Client: The target is a winged helix-turn-helix transcriptional regulator: MTKIEEVLEYVRSNTHATNKEISEDLKIGDGVVRVYINRLKDKGYIEKVGSEYKVLKEMPVNKSSYKQEIIKEMLEVYMDDFREIKVINEKIRVGELIIRLVDKL

The starting minibinder is: GEEEEEEEEFEEFLRKSKTPEELKEAIEEAFLELKEVYEKLMKEGGDDEEYTKVYEKAYDRFMKLLEAFMAYIKAEEEQ

Folding the sequences together gives this model.
Amino acid sequence: MTKIEEVLEYVRSNTHATNKEISEDLKIGDGVVRVYINRLKDKGYIEKVGSEYKVLKEMPVNKSSYKQEIIKEMLEVYMDDFREIKVINEKIRVGELIIRLVDKL
Amino acid sequence: GEEEEEEEEFEEFLRKSKTPEELKEAIEEAFLELKEVYEKLMKEGGDDEEYTKVYEKAYDRFMKLLEAFMAYIKAEEEQ
Repeated sequence: MTKIEEVLEYVRSNTHATNKEISEDLKIGDGVVRVYINRLKDKGYIEKVGSEYKVLKEMPVNKSSYKQEIIKEMLEVYMDDFREIKVINEKIRVGELIIRLVDKL
Repeated sequence: GEEEEEEEEFEEFLRKSKTPEELKEAIEEAFLELKEVYEKLMKEGGDDEEYTKVYEKAYDRFMKLLEAFMAYIKAEEEQ
């Protein structure tokens, strides 16, 4: 999960969170927290009414950093396999899996 | 000759600024070429020196494009 996604989830669970609380609990610098909060507001993910945050929409699941990290790790593993595999039919199959992973990124 | 021109064109492509979609298209094309060479090798047993050279070239291009793509997406995370 990216840092900005962690901030969104924190605010979802802690609607009265201050930037200081976010900074301390997530171990993110105060200035970075402020940037992330402003970015989330500007893109329409959150709104602050008085002292309370309201989450207005979810980040796209198909672009979550978690899935992207897994796909990148899989791609690195399959590239290593492709370098080492000697049986041509197996190389072709691994190559096709590589193409599918590239397409998801 | 013609081989040297192709290699220079490929190296020029690698040096240019590219979008992720351009890299993906190039990767897919390189894989199709490599797959064709692999299929010929399976038919003929892989002993032909000419096929070995074409195979190594296609393999190197596919891998270089993949490595460029991985470097691109890792750099994008930092920006």

Consultant: Every structure here is computed, and every verdict on binding is a prediction from the modelled interface rather than a measurement.

Client: Binder Phe31 rests on target Gly95, Glu96 and Ile99, and binder Ile73 on target Lys72 and Leu105. True or false: Phe31His+Ile73Leu is predicted to bind less tightly than the starting design.

Consultant: True. His31 keeps those partners and hydrogen-bonds to the Glu96 backbone, while Leu73 loses Leu105. The added bond may not repay the reduced hydrophobic contact.

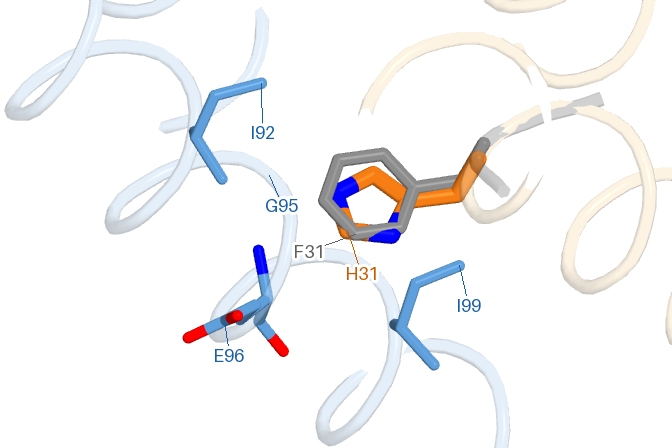
Phe31His beside target Gly95, Glu96 and Ile99, with the old side chain gray, the new one orange and target residues blue. Only one of the repeated predictions is pictured each time, with dashes for its possible hydrogen bonds; the discussion ignores those that don't recur across predictions.

Client: Met42 touches target Ile88; Phe62, target Phe82 and Ile99; Phe69, target Leu75, Val102 and Leu105. Is Met42Tyr+Phe62Leu+Phe69Tyr predicted to be the better binder?

Consultant: No, predicted worse. Tyr42 keeps Ile88, but Leu62 loses Ile99 and Tyr69 loses Leu75, suggesting poorer coverage of the target's hydrophobic face.

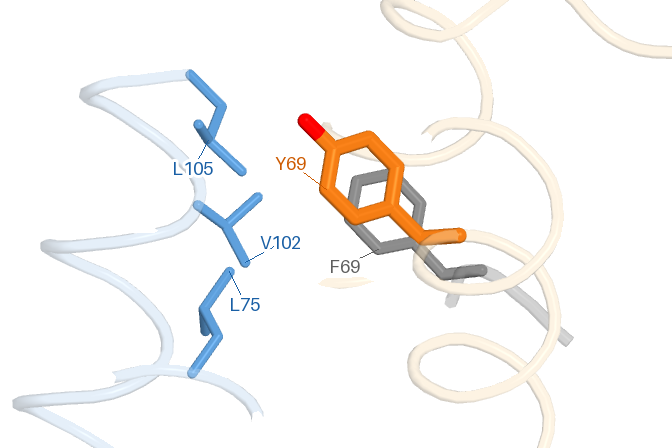
Phe69Tyr beside target Leu75, Val102 and Leu105.

Client: Phe62Gln+Phe69Thr+Glu77Trp replaces the same two rings and a salt bridge to target Lys72. Does it retain, exceed or fall short of the starting design's binding?

Consultant: It falls far short in the prediction. No reliable bound arrangement emerges, so the new contacts are unknown, though polar side chains plausibly suit that greasy surface poorly.

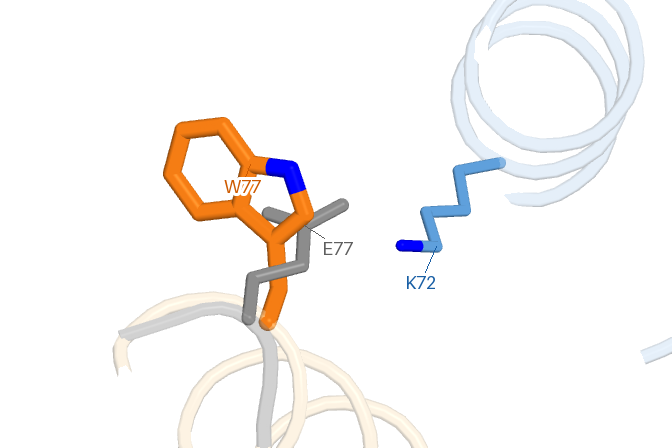
Glu77Trp near target Lys72, with the variant laid onto the earlier pose.

Client: Leu34 meets target Phe82; Tyr38, target Ile88, Lys91 and Ile92; and Glu67 pairs with target Arg83. Which direction does binding move with Leu34Met+Tyr38Val+Glu67Trp?

Consultant: Downward, as modelled. Met34 keeps Phe82, Val38 loses Lys91, and Trp67 trades the salt bridge for contact with target Met79. Either loss could contribute.

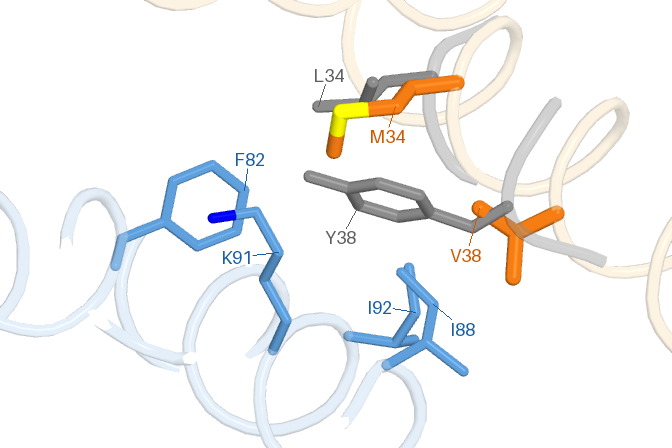
Tyr38Val and Leu34Met beside target Phe82, Ile88, Lys91 and Ile92.

Client: Met42 touches target Ile88, and Met70 target Leu75, Glu76 and Met79. True or false: Met42Leu+Met70Lys binds less tightly than the starting design.

Consultant: False; it is predicted to bind more tightly and becomes the best design so far. Leu42 adds target Asn89. Lys70 gives up Leu75 and sits near the positive target Arg83, but takes over the Glu76 salt bridge from binder Lys74. The gain may come from either substitution, and both carry forward.

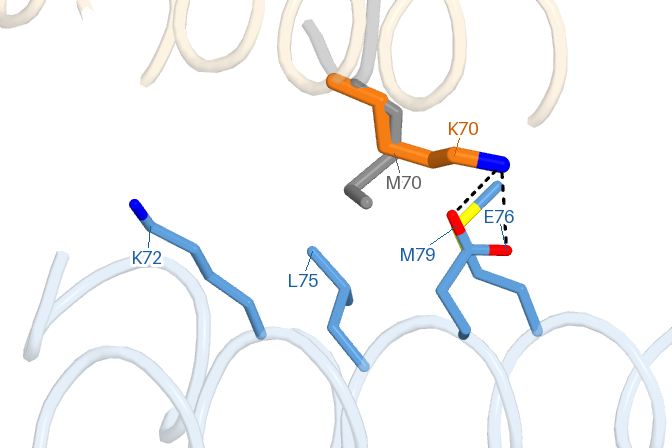
Met70Lys beside target Leu75, Glu76 and Met79.

Client: Lys24 touches target Val102 and hydrogen-bonds to the target's Asp103 backbone; Phe69 covers target Leu75, Val102 and Leu105. Is Lys24Gln+Phe69Leu predicted to bind better?

Consultant: No, far worse. Gln24 moves its hydrogen bond to the Val102 backbone, and Leu69 reaches only Val102. Leucine probably cannot span the patch as the ring does.

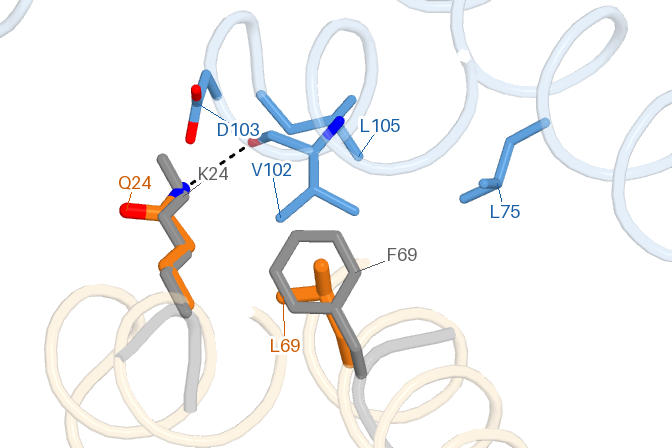
Lys24Gln and Phe69Leu beside target Leu75, Val102, Asp103 and Leu105.

Client: Phe31 lies across target Gly95, Glu96 and Ile99, and Met63 against target Phe82 and Arg83. Does Phe31Asn+Met63Leu match, exceed or fall short of the best design so far?

Consultant: Its computed binding falls far short. Asn31 keeps only Ile99, and Leu63 only Phe82. A small amide likely leaves bare the flat surface that glycine offers a ring.

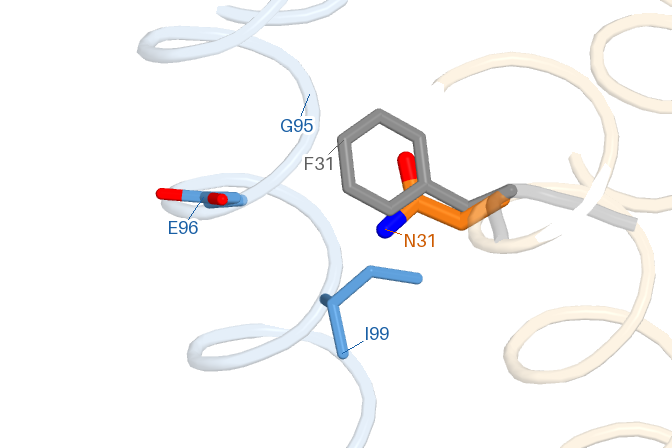
Phe31Asn beside target Gly95, Glu96 and Ile99, with the old binder laid onto the new pose.

Client: Tyr38 now touches target Phe82, Ile88, Lys91 and Ile92, and Met63 target Phe82 and Arg83. Where does binding move with Tyr38Ala+Met63Leu?

Consultant: Nowhere; the prediction stays about flat, and neither substitution is kept. Ala38 holds only Ile92, while Leu63 keeps both partners. Binder Phe31 and Leu34 pick up target Ile92, and binder Tyr59 target Lys91, perhaps compensating. Tolerance of Leu63 here points toward Asn31 as the previous variant's main problem.

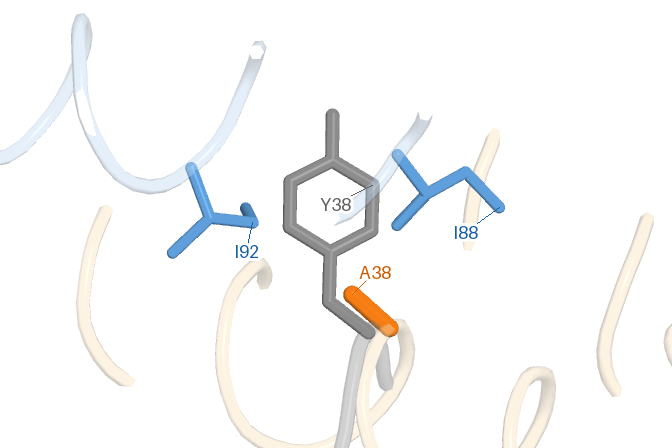
Tyr38Ala beside target Ile88 and Ile92, with the old binder laid onto the new pose.

Client: Glu28 touches target Ile99 near the like-charged Asp103; Phe31 covers target Gly95, Glu96 and Ile99; Leu42 meets target Ile88 and Asn89. True or false: Glu28Val+Phe31Ile+Leu42Tyr weakens binding.

Consultant: True, by prediction. Val28 keeps Ile99 without the repulsion, but Ile31 loses Glu96 and Tyr42 finds no lasting partner. The lost packing seems to outweigh any electrostatic relief.

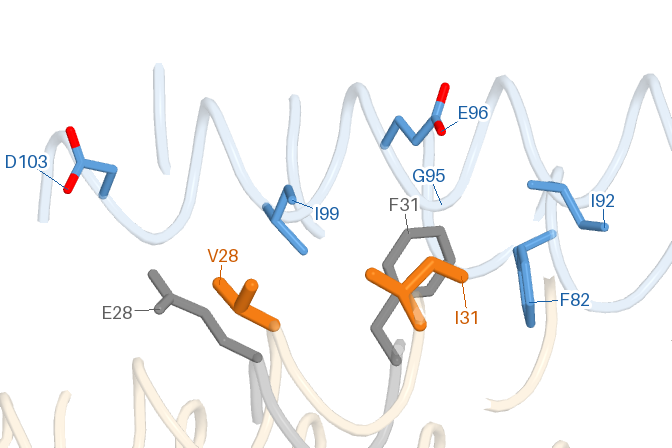
Phe31Ile and Glu28Val beside target Gly95, Glu96, Ile99 and Asp103.

Client: Phe62 bridges target Phe82 and Ile99, while binder Glu76 has no stable target contact. Is Phe62Ile+Glu76Asp predicted to be the better binder?

Consultant: No, much worse. Ile62 loses Ile99, and Asp76 stays unengaged, so removing the ring is the likelier cause.

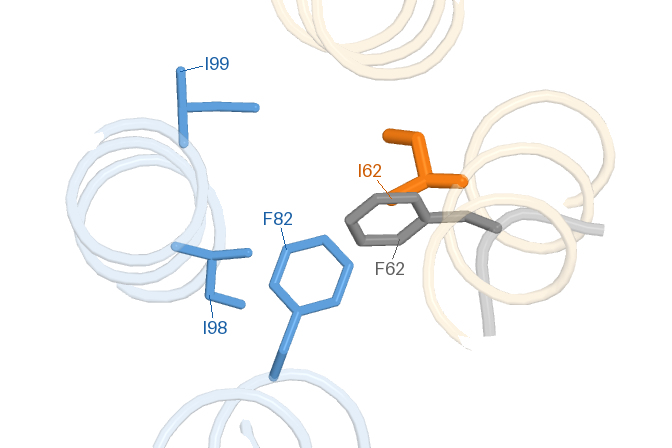
Phe62Ile beside target Phe82, Ile98 and Ile99.

Client: Binder Pro20 and Glu36 lack lasting target contacts; Glu77 leans on and pairs with target Lys72, near target Glu69. Does Pro20Lys+Glu36Lys+Glu77Asp retain, exceed or fall short of current binding?

Consultant: It is predicted to exceed it, and all three substitutions carry forward. Lys20 touches target Leu105 and hydrogen-bonds to its backbone. Lys36 stays unengaged, and Asp77 keeps the salt bridge with less packing. The new anchor at the target chain's end plausibly helps, though its effect isn't isolated.

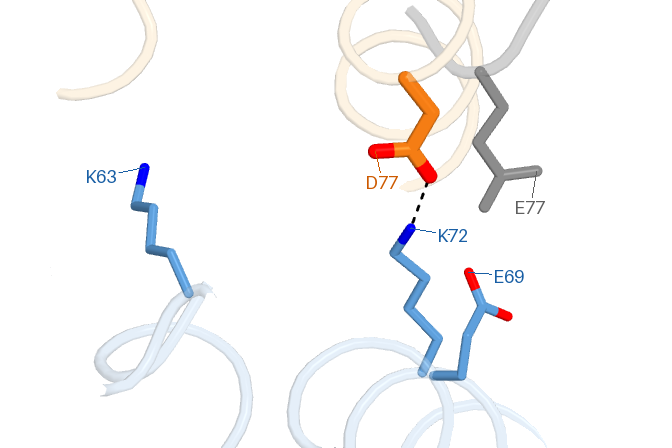
Glu77Asp beside target Lys63, Glu69 and Lys72.

Client: With Lys20 holding target Leu105, and Glu28 on target Ile99 near Asp103, which way does Lys20Tyr+Glu28Val move binding?

Consultant: Downward, as computed. Tyr20 preserves the packing and hydrogen bond, and Val28 keeps Ile99 without the repulsion. The contacts don't explain this decline.

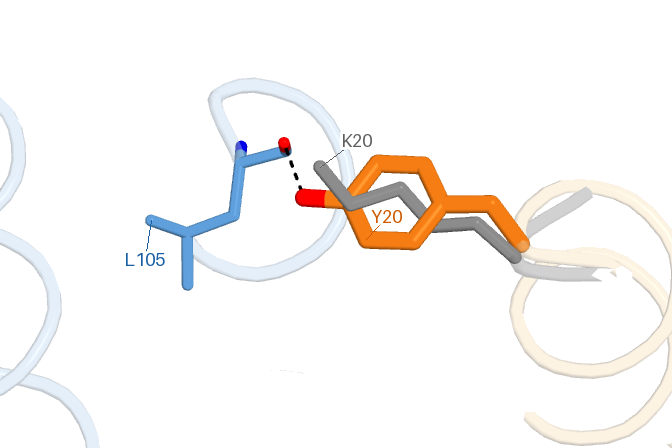
Lys20Tyr beside target Leu105, with the old binder laid onto the new pose.

Client: Glu28 and Phe31 share target Ile99, with the ring also over target Gly95 and Glu96. True or false: Glu28Asp+Phe31Leu binds less tightly than the best design so far.

Consultant: True, weaker binding is expected. Both new residues keep those partners, but binder Tyr38 loses target Phe82, Lys91 and Ile92 as other contacts form. The smaller side chains may change how the helix sits.

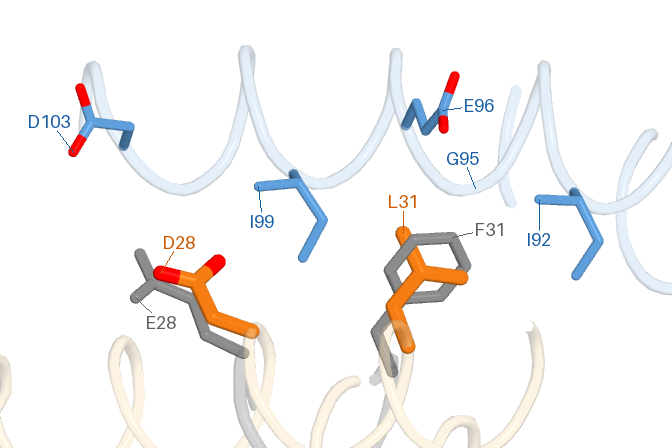
Phe31Leu and Glu28Asp beside target Gly95, Glu96, Ile99 and Asp103.

Client: Phe31Leu+Phe62Leu replaces the ring over target Gly95 and the ring on target Phe82, both of which touch target Ile99. Is it predicted to bind better?

Consultant: No, far worse. Leu31 keeps its partners, but Leu62 again misses Ile99. Reach appears to matter at position 62, beyond being hydrophobic.

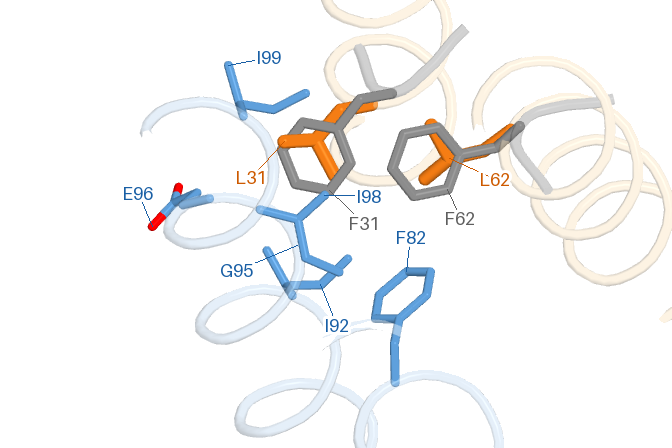
Phe31Leu and Phe62Leu beside target Phe82, Gly95, Glu96 and Ile99.

Client: Lys24 holds target Val102 and Asp103; Glu28, target Ile99; Glu67, target Met79 and Arg83. Does Lys24Ala+Glu28Ala+Glu67Tyr retain, exceed or fall short of current binding?

Consultant: It is predicted to fall short. The alanines only graze Val102 and Ile99, and Tyr67 keeps just Met79. Losing packing, a hydrogen bond and a salt bridge probably adds up.

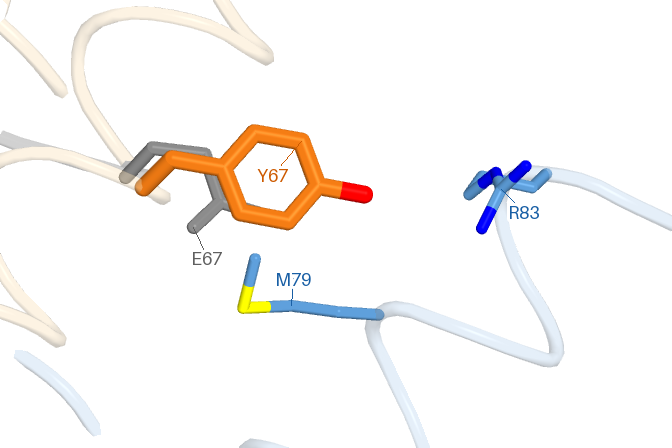
Glu67Tyr beside target Met79 and Arg83.

Client: Lys20 grips target Leu105; Leu66 nestles against target Met79 and Ile98; Lys70 meets target Glu76 and Met79. Which direction does binding move with Lys20Val+Leu66Lys+Lys70Arg?

Consultant: Sharply downward in the prediction, with no trustworthy placement to inspect. Putting a charge into Leu66's hydrophobic site is a plausible cause, but the others may contribute.

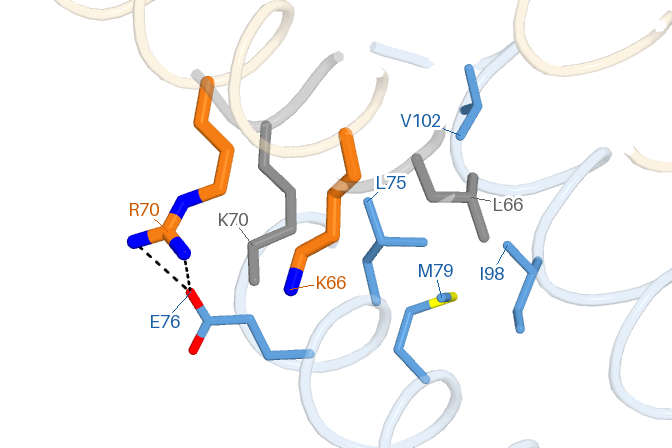
Lys70Arg and Leu66Lys beside target Glu76, Met79 and Ile98.

Client: Lys24 bonds to the target's Asp103 backbone, Glu28 touches target Ile99, and Glu67 meets target Met79 and Arg83. True or false: Lys24Arg+Glu28Met+Glu67Asp binds less tightly.

Consultant: False; predicted binding is roughly equal, and the variant isn't kept. Arg24 bonds to the target's Val102 backbone, Met28 keeps Ile99, and Asp67 loses Met79 but still pairs with Arg83. These replacements seem to do much the same jobs.

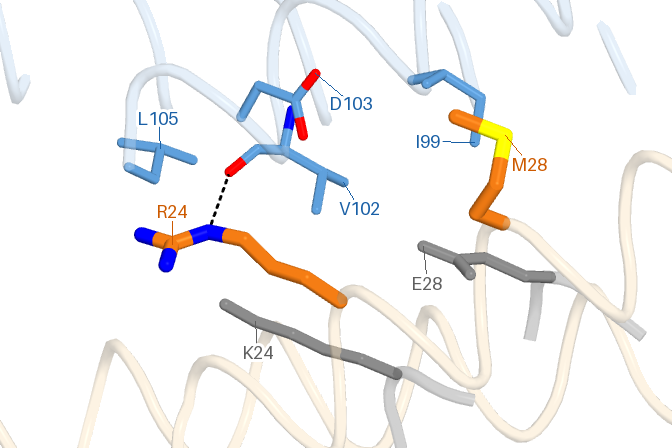
Lys24Arg and Glu28Met beside target Ile99, Val102 and Asp103.

Client: Phe62 spans target Phe82 and Ile99, and Leu66 target Met79 and Ile98. Is Phe62Trp+Leu66Asn predicted to be the better binder?

Consultant: No, predicted worse. Trp62 adds target Gly95 and Ile98, but Asn66 loses Ile98, and binder Glu67 and Lys70 leave Met79. Asparagine's polarity, tryptophan's bulk or both may be responsible.

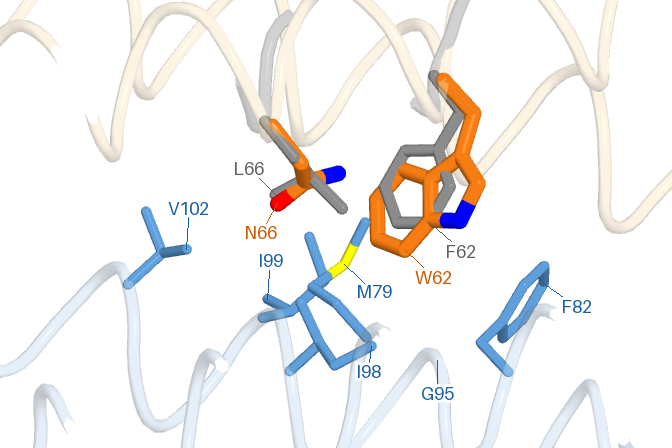
Phe62Trp and Leu66Asn beside target Met79, Phe82, Gly95, Ile98 and Ile99.

Client: Which design comes out best overall?

Consultant: The one carrying Pro20Lys+Glu36Lys+Met42Leu+Met70Lys+Glu77Asp, with a confidently modelled interface and better predicted binding than the start: GEEEEEEEEFEEFLRKSKTKEELKEAIEEAFLELKKVYEKLLKEGGDDEEYTKVYEKAYDRFMKLLEAFKAYIKAEDEQ

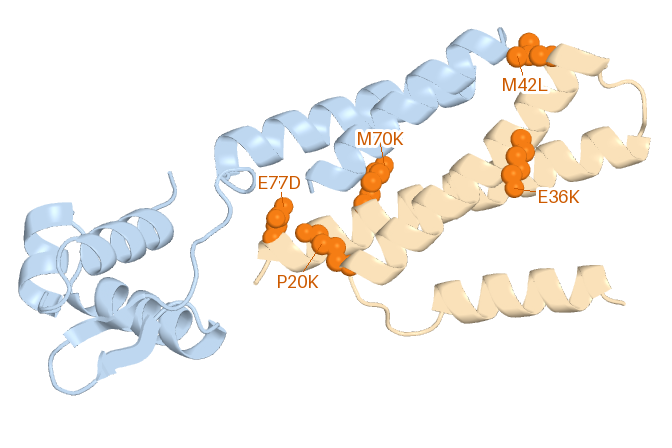
The final complex, with the target pale blue, the binder pale orange and side chains that differ from the start as orange spheres.

Client: What does this target want from a binder?

Consultant: The predictions favor two helices presenting a broad hydrophobic face: Phe31 over target Gly95 and Ile99, Phe62 between target Phe82 and Ile99, Leu66 on target Met79 and Ile98, and Phe69 across target Leu75, Val102 and Leu105. Every variant altering one of these fares worse, though always alongside other substitutions.

Around that core, they favor leucine at 42 against target Ile88 and Asn89, long hydrogen-bond donors such as lysine at 20 and 24, and complementary charges: lysine at 70 for target Glu76, and acids at 67 and 77 for target Arg83 and Lys72. Binder positions 28, 38 and 63 look more forgiving. They disfavor shrinking the core rings, even to leucine or isoleucine, placing polar or charged groups in the core, and stripping away the hydrogen bonds and salt bridges at its edge.